The target was excisionase (DUF1233) from Gammaproteobacteria.

Target sequence: MSQVIFNEEWVVESRLTERTGLTEGQIKNYRQKLWVEGVHFKRLTALGQTDNSKGLLWYNYPKINQLVQDA

Starting minibinder sequence: SNRYLREGEEAARMVRELAQNMSEEDMREFAKEWAKEKKSVDKKNGYGGDPKLQAAFAEFDAFVDVLEGPELVELFVDLILRLARLLAALS

In silico complex, binder last:
């Protein structure tokens, strides 16, 4: 009945912590050091702001999970 | 000025695309956080006097917890586009 959508499932940070056990600090560290914007996470830039480093983030859970399995 | 309209359309497209692969619960949480951030920016930058923006926030607040599926997504997209139009008009 259910099918795995093997290429994409986008989640908010709270869902990512729930599924992975990663803390907020660990997620930030991986985002800065290991994960790739556009691949593992995306940013919805706030309209009317000039700082492109800000905005709300969505995480590609299957891609993040795949990276852990490949380690 | 036109870049704000383009930015709004791009954001709307991204939200609709990601909604195809995001749970309704996560979309609702994300939309609420986005709106909260925009209300905070609005207070700082003085947009709060614009009745069109106030109406958009009020409509979002009234329905974000009760609309489901595609209607929830379109409520969020509508808020994004209303802000983009305001920014374009002010620029």
């Amino acid at each position: 009945m259910s099918q795995v959508i093997f290429n994409e499932e986008w989640v908010v940070e709270s869902r990512l912590t729930e599924r992975t056990g990663l803390t907020e600090g660990q997620i930030k560290n991986y985002r800065q050091k290991l994960w790739v914007e556009g691949v593992h996470f995306k940013r919805l830039t706030a309209l009317g702001q000039t700082d492109n480093s800000k905005g709300l983030l969505w995480y590609n859970y299957p891609k993040i999970n795949q990276l852990v399995q490949d380690a | 000025s036109n870049r704000y309209l383009r930015e709004g359309e791009e954001a709307a497209r991204m939200v609709r695309e990601l909604a195809q692969n995001m749970s309704e619960e996560d979309m609702r949480e994300f939309a609420k956080e986005w709106a909260k951030e925009k209300k905070s920016v609005d207070k700082k930058n003085g947009y709060g006097g614009d009745p069109k923006l106030q109406a958009a926030f009020a409509e979002f607040d009234a329905f974000v917890d009760v609309l489901e599926g595609p209607e929830l997504v379109e409520l969020f997209v509508d808020l994004i586009l209303r802000l983009a139009r305001l920014l374009a008009a002010l620029s």

Every structure and outcome described here reflects how a prediction model saw the interface, and none was measured in a laboratory.

The first variant carried p.Trp34Gln in the binder's second helix, where the tryptophan had rested against target Leu44, Leu47 and Leu56. The modelled interface deteriorated sharply. Glutamine still reached the latter two but lost target Leu44, and the binder shifted, making new contacts through its first helix while shedding others. A smaller, polar side chain probably covered this leucine patch poorly. The starting design remained the incumbent, the best so far and the base for the next swap.

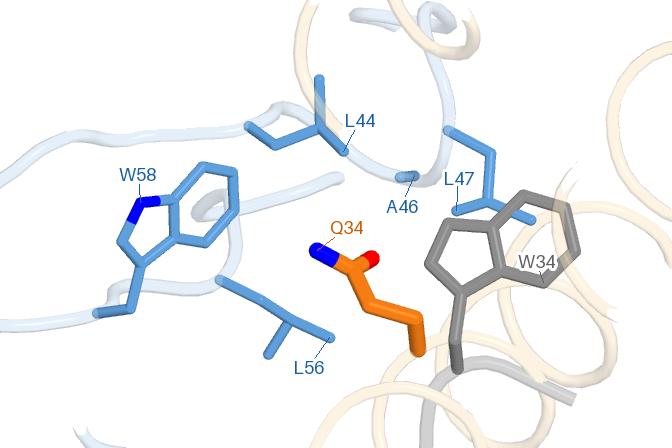
The p.Trp34Gln swap, with the old side chain in gray, the new in orange, and target residues including Leu44, Leu47 and Leu56 in blue. Dashes in these pictures mark polar contacts in a single prediction; the discussion ignores those that don't recur across predictions.

Next door, p.Glu33Leu replaced a glutamate that only grazed target Leu56. This variant was superior by the score and became the incumbent. The new leucine settled against target Leu56, suggesting that this hydrophobic spot preferred an uncharged neighbour to a carboxylate, which is costly to shield from water.

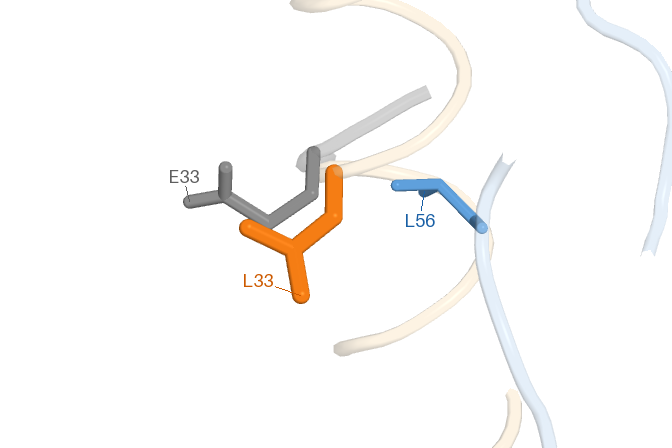
The p.Glu33Leu swap beside target Leu56.

Earlier in the same helix, p.Asp26Trp changed an aspartate that lay against target Val12 and Arg15 and formed a salt bridge with the arginine. The result was far inferior by the score. The model could not place the binder with confidence, so no new contacts could be read. Lost charge pairing and added bulk were both plausible causes.

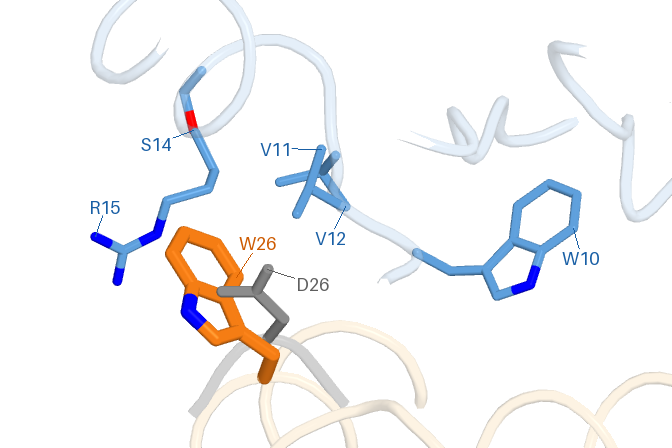
The p.Asp26Trp swap, with target residues including Val12 and Arg15.

In the first helix, p.Tyr4Asn exchanged a tyrosine that leaned on target Gly48. The modelled interface was essentially unchanged, and the incumbent stayed. Asparagine found no lasting partner, and binder Lys38 lost its hydrogen bond to the backbone of target Leu47. Neither contact appeared to contribute much.

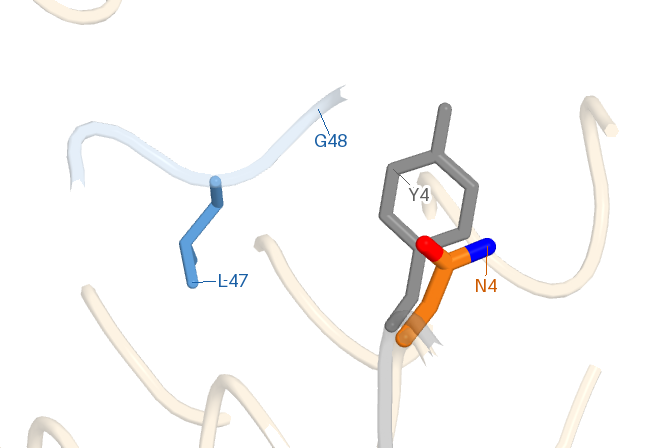
The p.Tyr4Asn swap near target Leu47 and Gly48.

The pair p.Asp26Ile/p.Lys38Met altered two sites in the second helix: the aspartate paired with target Arg15, and a lysine that touched target Ala46 and Leu47 and bonded to the latter's backbone. A large deterioration of the modelled interface followed. Isoleucine met target Val11 and Arg15 without a salt bridge, while methionine kept the lysine's neighbours without its hydrogen bond. The missing carboxylate was a likely cause, though the two swaps were not separated.

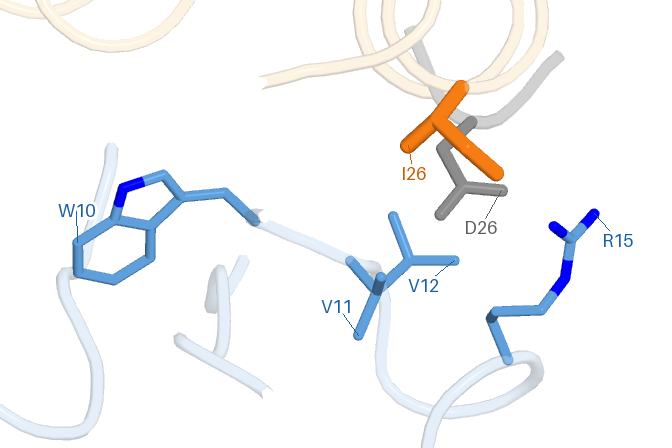
The p.Asp26Ile swap among target Trp10, Val11, Val12 and Arg15.

With p.Glu25Gly, the second helix gave up its other salt bridge to target Arg15. The variant was inferior by the score. Glycine made no consistent contact with the target, and a new one between binder Phe30 and target Leu57 did not compensate. The arginine seemed to favor having both acidic partners, although glycine may also have loosened the helix.

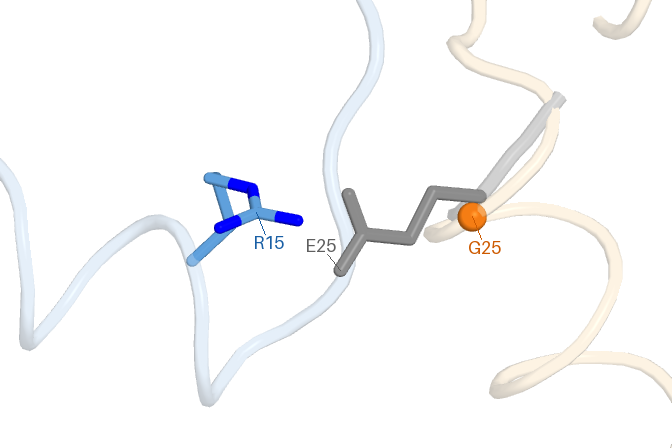
The p.Glu25Gly swap opposite target Arg15.

The swap p.Trp34Lys returned to the tryptophan, which in the incumbent touched target Leu44, Ala46, Leu47 and Leu56 and hydrogen-bonded to the backbone of target Thr45. The modelled interface deteriorated greatly. Lysine retained only target Leu56, and binder Asp26 lost its packing against target Val12. Like glutamine, a flexible chain with a polar tip apparently could not stand in for a broad aromatic ring.

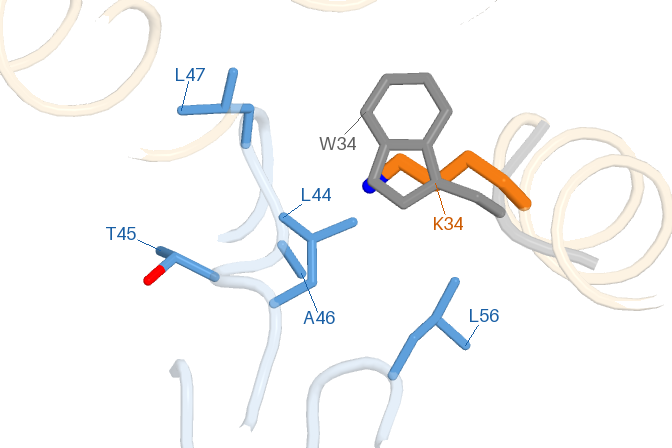
The p.Trp34Lys swap, with target Leu44, Thr45, Ala46, Leu47 and Leu56.

In p.Gly8Asp, a side chain was added at a first-helix position that had scarcely reached target Leu47. By the score, this was far inferior to the incumbent. Aspartate pressed against that leucine, while binder Met22 and Asp26 lost packing against target Val11 and Val12, respectively. The added atoms may have nudged the binder out of register, besides putting a charge against a nonpolar group.

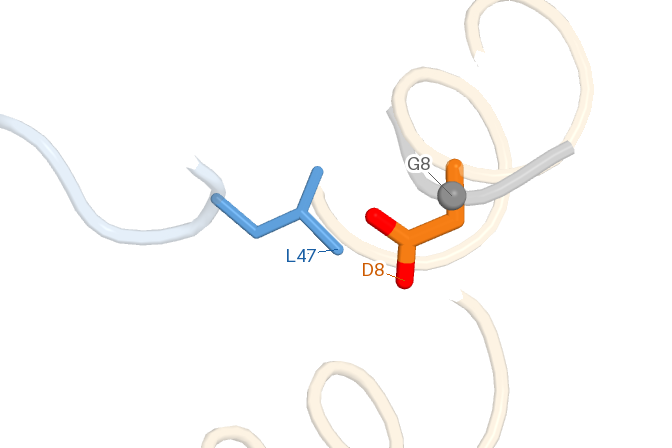
The p.Gly8Asp swap next to target Leu47.

The variant p.Gly8Phe/p.Val15Phe changed that glycine together with a first-helix valine that contacted target Leu44. The modelled interface deteriorated severely. Binder Phe8 met target Leu47, and binder Phe15 lay against target Trp58 instead of Leu44. Neither swap could be blamed alone, but both variants at position 8 were consistent with there being little room for a side chain.

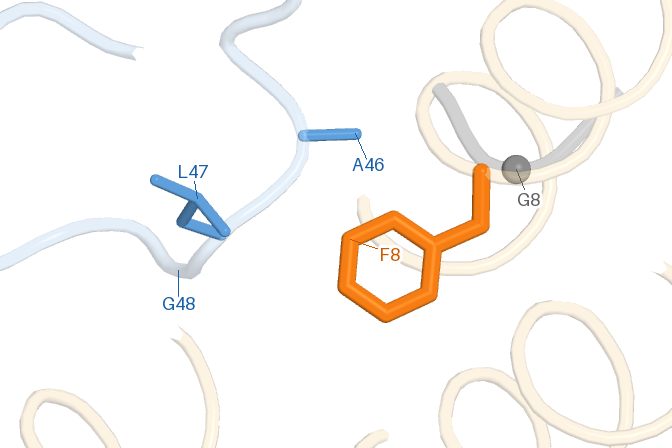
The p.Gly8Phe swap beside target Ala46, Leu47 and Gly48.

Next came p.Leu18Lys/p.Lys38Leu. The first-helix leucine had touched target Trp10, Lys42 and Trp58, and the lysine had lain by target Ala46 and Leu47. The score hardly distinguished this variant from the incumbent, which was retained. Binder Lys18 kept the same partners, perhaps through the hydrocarbon part of its chain. Binder Leu38 held only target Ala46, again suggesting that the backbone hydrogen bond was dispensable, unless the swaps offset each other.

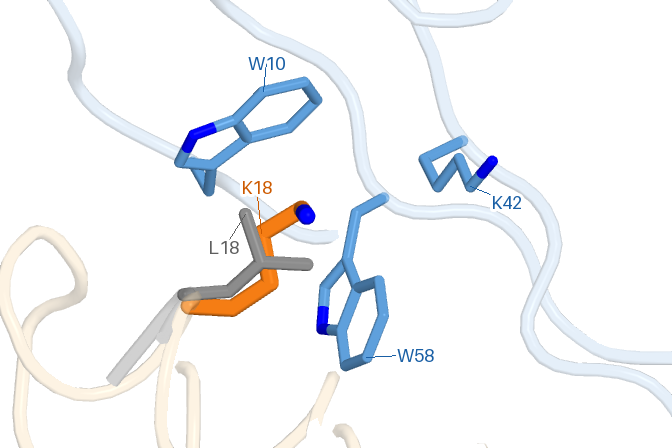
The p.Leu18Lys swap among target Trp10, Lys42 and Trp58.

In the fourth helix, p.Ile80Trp enlarged a residue that just brushed target Leu47. The modelled interface deteriorated. Tryptophan reached both Leu44 and Leu47 of the target, and contact with target Val11 passed from binder Met22 to Asp26. These contacts did not explain the decline, although the large ring might have strained the binder's own packing.

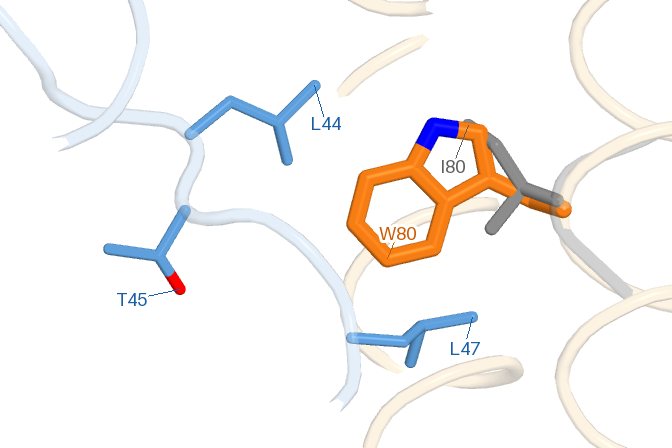
The p.Ile80Trp swap, with target Leu44, Thr45 and Leu47.

The combination p.Met22Trp/p.Leu83Lys replaced a loop methionine nestled against target Trp10, Val11 and Trp58, and a fourth-helix leucine at the fringe of target Leu47. It proved far inferior by the score, and the prediction gave no reliable arrangement of the complex. Crowding at the loop or a charge near the target leucine could have been responsible.

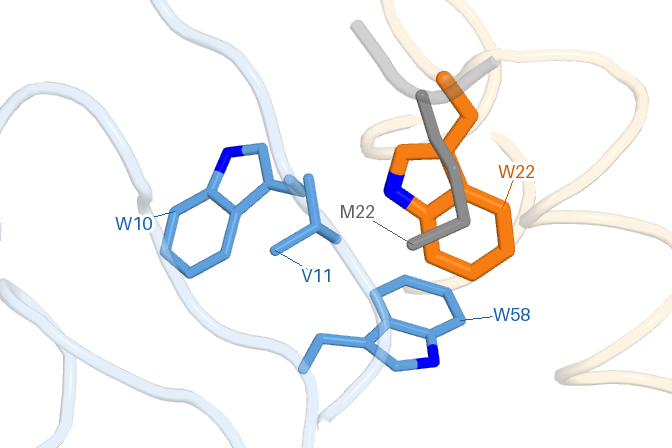
The p.Met22Trp swap laid onto the earlier design's pose, with target Trp10, Val11 and Trp58.

On its own, p.Lys38Tyr put a ring in place of the lysine that touched target Ala46 and bonded to the backbone of target Leu47. The score placed it below the incumbent. Tyrosine kept only the packing against Leu47. Because the hydrogen bond had been lost before without evident cost, a poor fit of the rigid ring seemed the likelier reason.

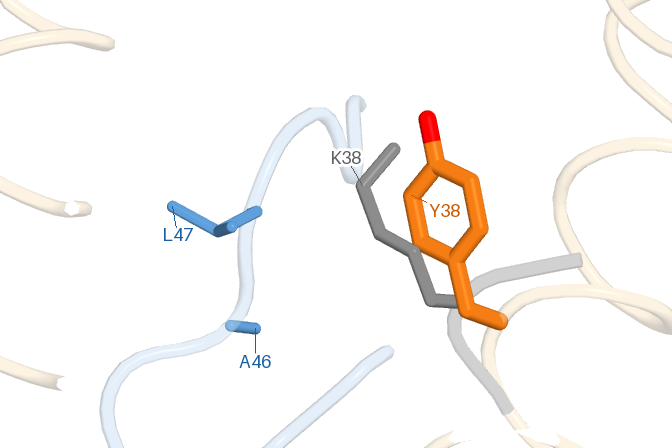
The p.Lys38Tyr swap near target Ala46 and Leu47.

In p.Glu25Arg/p.Lys38Tyr, the same swap was joined by a charge reversal at the glutamate paired with target Arg15. Here too the modelled interface deteriorated. Binder Arg25 lay against that arginine, bringing like charges together, while binder Glu29 picked up a salt bridge to it. That new pairing may have cushioned the reversal, but since the tyrosine alone had been inferior, the arginine's share remained unclear.

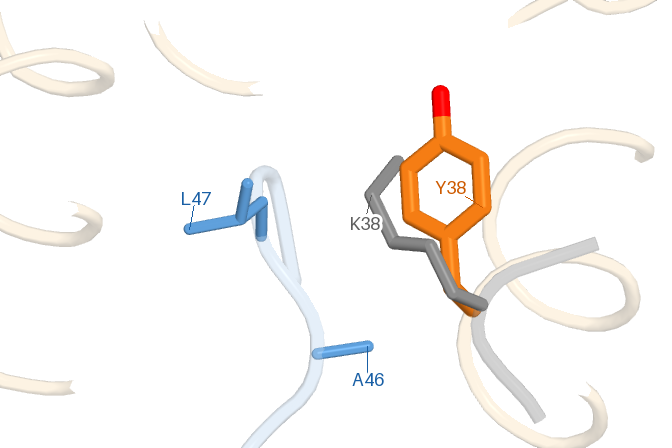
The p.Lys38Tyr swap of this pair, with target Ala46 and Leu47.

The conservative swap p.Leu18Met revisited the first-helix leucine beside target Trp10, Lys42 and Trp58. The modelled interface improved, and this variant became the incumbent, carrying Leu33 with it. Methionine touched the same residues, and binder Asp26 gained contact with target Val11. With its partners unchanged, the reason was uncertain, but an unbranched, sulfur-containing chain may have fitted the two aromatic rings more closely.

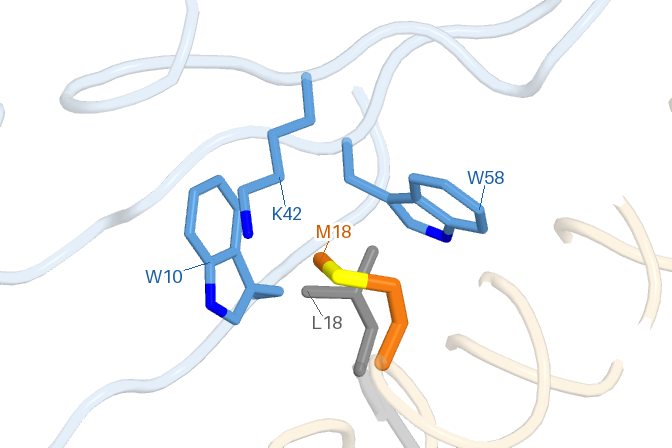
The p.Leu18Met swap beside target Trp10, Lys42 and Trp58.

Back in the second helix, p.Leu33Tyr replaced the leucine introduced earlier, which now only skimmed target Leu56. The variant was about level by the score and was not kept. Tyrosine hydrogen-bonded to target Asn52, and binder Val41 reached target Gln49. The position's tolerance suggested that the earlier gain owed more to removing glutamate than to leucine's exact shape.

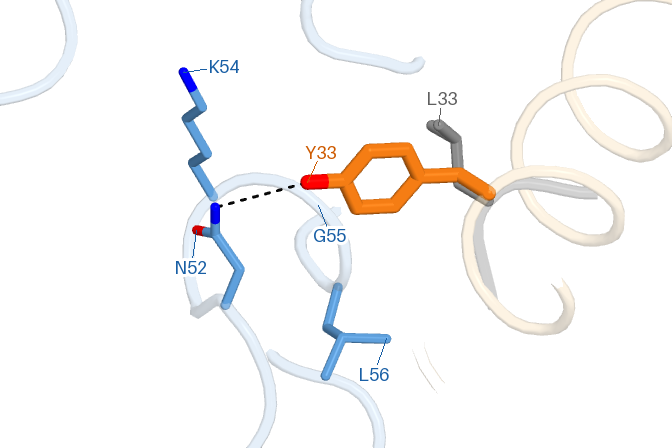
The p.Leu33Tyr swap, with target Asn52, Lys54, Gly55 and Leu56.

Two second-helix residues changed in p.Asp26Ser/p.Phe30Tyr. The aspartate had paired with target Arg15 and bonded to the backbone of target Val12, and the phenylalanine had sat among target Val12, Leu44, Leu56, Leu57 and Trp58. The modelled interface deteriorated markedly. Serine made only glancing contact with target Trp10 and Val11, whereas tyrosine kept most of the ring's partners and bonded to the backbone of target Leu56. Losing the aspartate fitted the earlier pattern, though burying a hydroxyl could also have been costly.

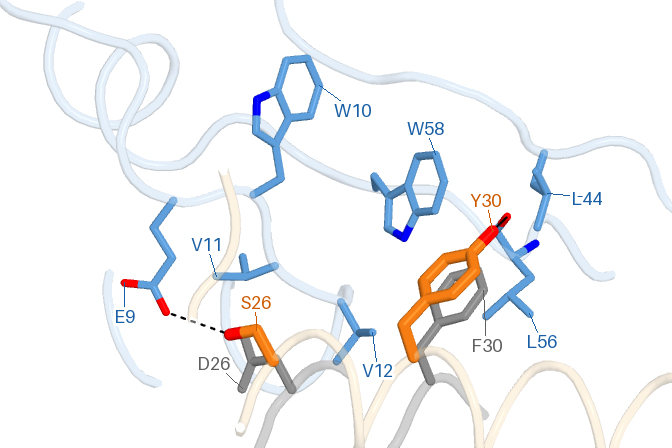
The p.Asp26Ser/p.Phe30Tyr swaps, with target residues including Val12, Leu44, Leu56 and Trp58.

The variant p.Met14Gln/p.Gln20Pro exchanged a first-helix methionine lying on target Leu44, Thr45 and Trp58, and a loop glutamine with no regular target partner. It was superior by the score, and both swaps entered the incumbent. Binder Gln14 still touched target Leu44 and Trp58, and added hydrogen bonds to the backbones of target Arg43 and Thr45 and to the threonine's side chain. Proline stayed off the target, but neighbouring binder Asn21 gained packing against target Trp10. The new bonds, a stiffer loop or both may have helped.

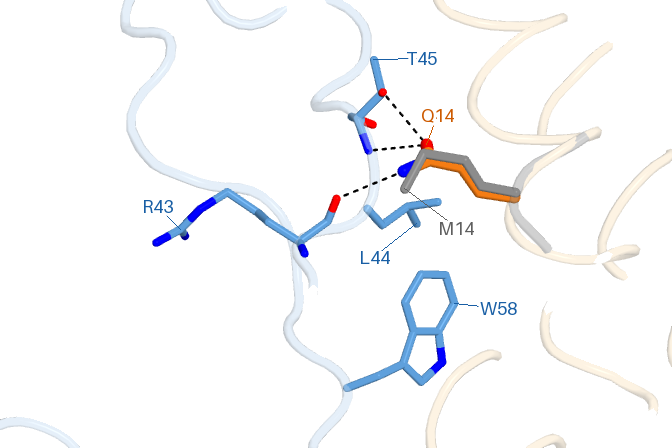
The p.Met14Gln swap among target Arg43, Leu44, Thr45 and Trp58.

With p.Lys38Gln, a neutral amide replaced the second-helix lysine bonded to the backbone of target Leu47. The modelled interface neither improved nor deteriorated appreciably, so the lysine stayed. Glutamine preserved the bond and lay against target Ala46 and Leu47, while the binder's first helix lost some contact with target Leu44 and Thr45. A positive charge seemed unnecessary here.

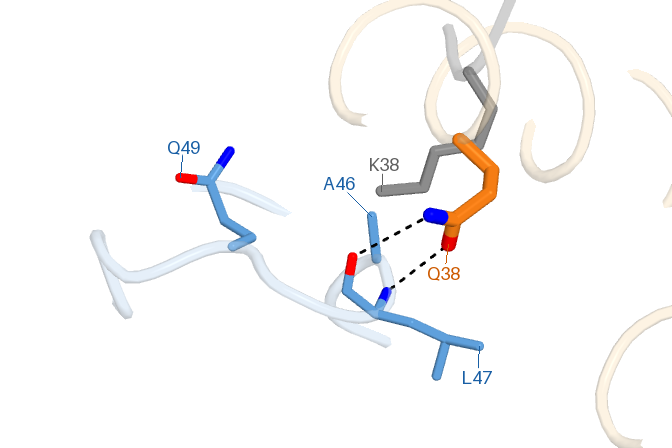
The p.Lys38Gln swap near target Ala46, Leu47 and Gln49.

The best design overall carried p.Met14Gln/p.Leu18Met/p.Gln20Pro/p.Glu33Leu. It was far superior to the start by the score, and its interface was predicted with confidence.

Final minibinder sequence: SNRYLREGEEAARQVREMAPNMSEEDMREFAKLWAKEKKSVDKKNGYGGDPKLQAAFAEFDAFVDVLEGPELVELFVDLILRLARLLAALS

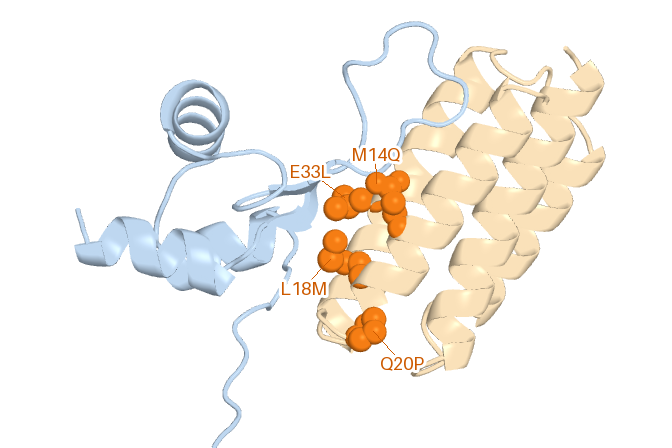
The whole final complex, with the target in pale blue, the binder in pale orange, and side chains that differ from the start as orange spheres.

Taken together, the predictions favored a binder that covered the target's hydrophobic surface without crowding it. Binder Trp34 supplied a broad ring over target Leu47 and Leu56, and binder Phe30 sat among target Val12, Leu44, Leu56 and Trp58. Flexible, nonpolar Met18 and Met22 of the binder lay against target Trp10 and Trp58. The case for Phe30 and Met22 rested mainly on their contacts, since neither was changed alone.

Around that core, the predictions favored acidic residues at binder positions 25 and 26 facing target Arg15, especially Asp26, which also bonded to the target's backbone. They preferred an uncharged residue at binder position 33, and a hydrogen-bonding Gln14 together with Pro20 in the loop, where Asn21 paired backbone to backbone with target Trp10. Binder positions 4 and 38 were more forgiving, apart from tyrosine at 38. The changes to avoid, by these predictions, were replacing Asp26, putting a flexible polar chain at 34, and adding bulk at 8 or 80, even where the larger side chain made new contacts.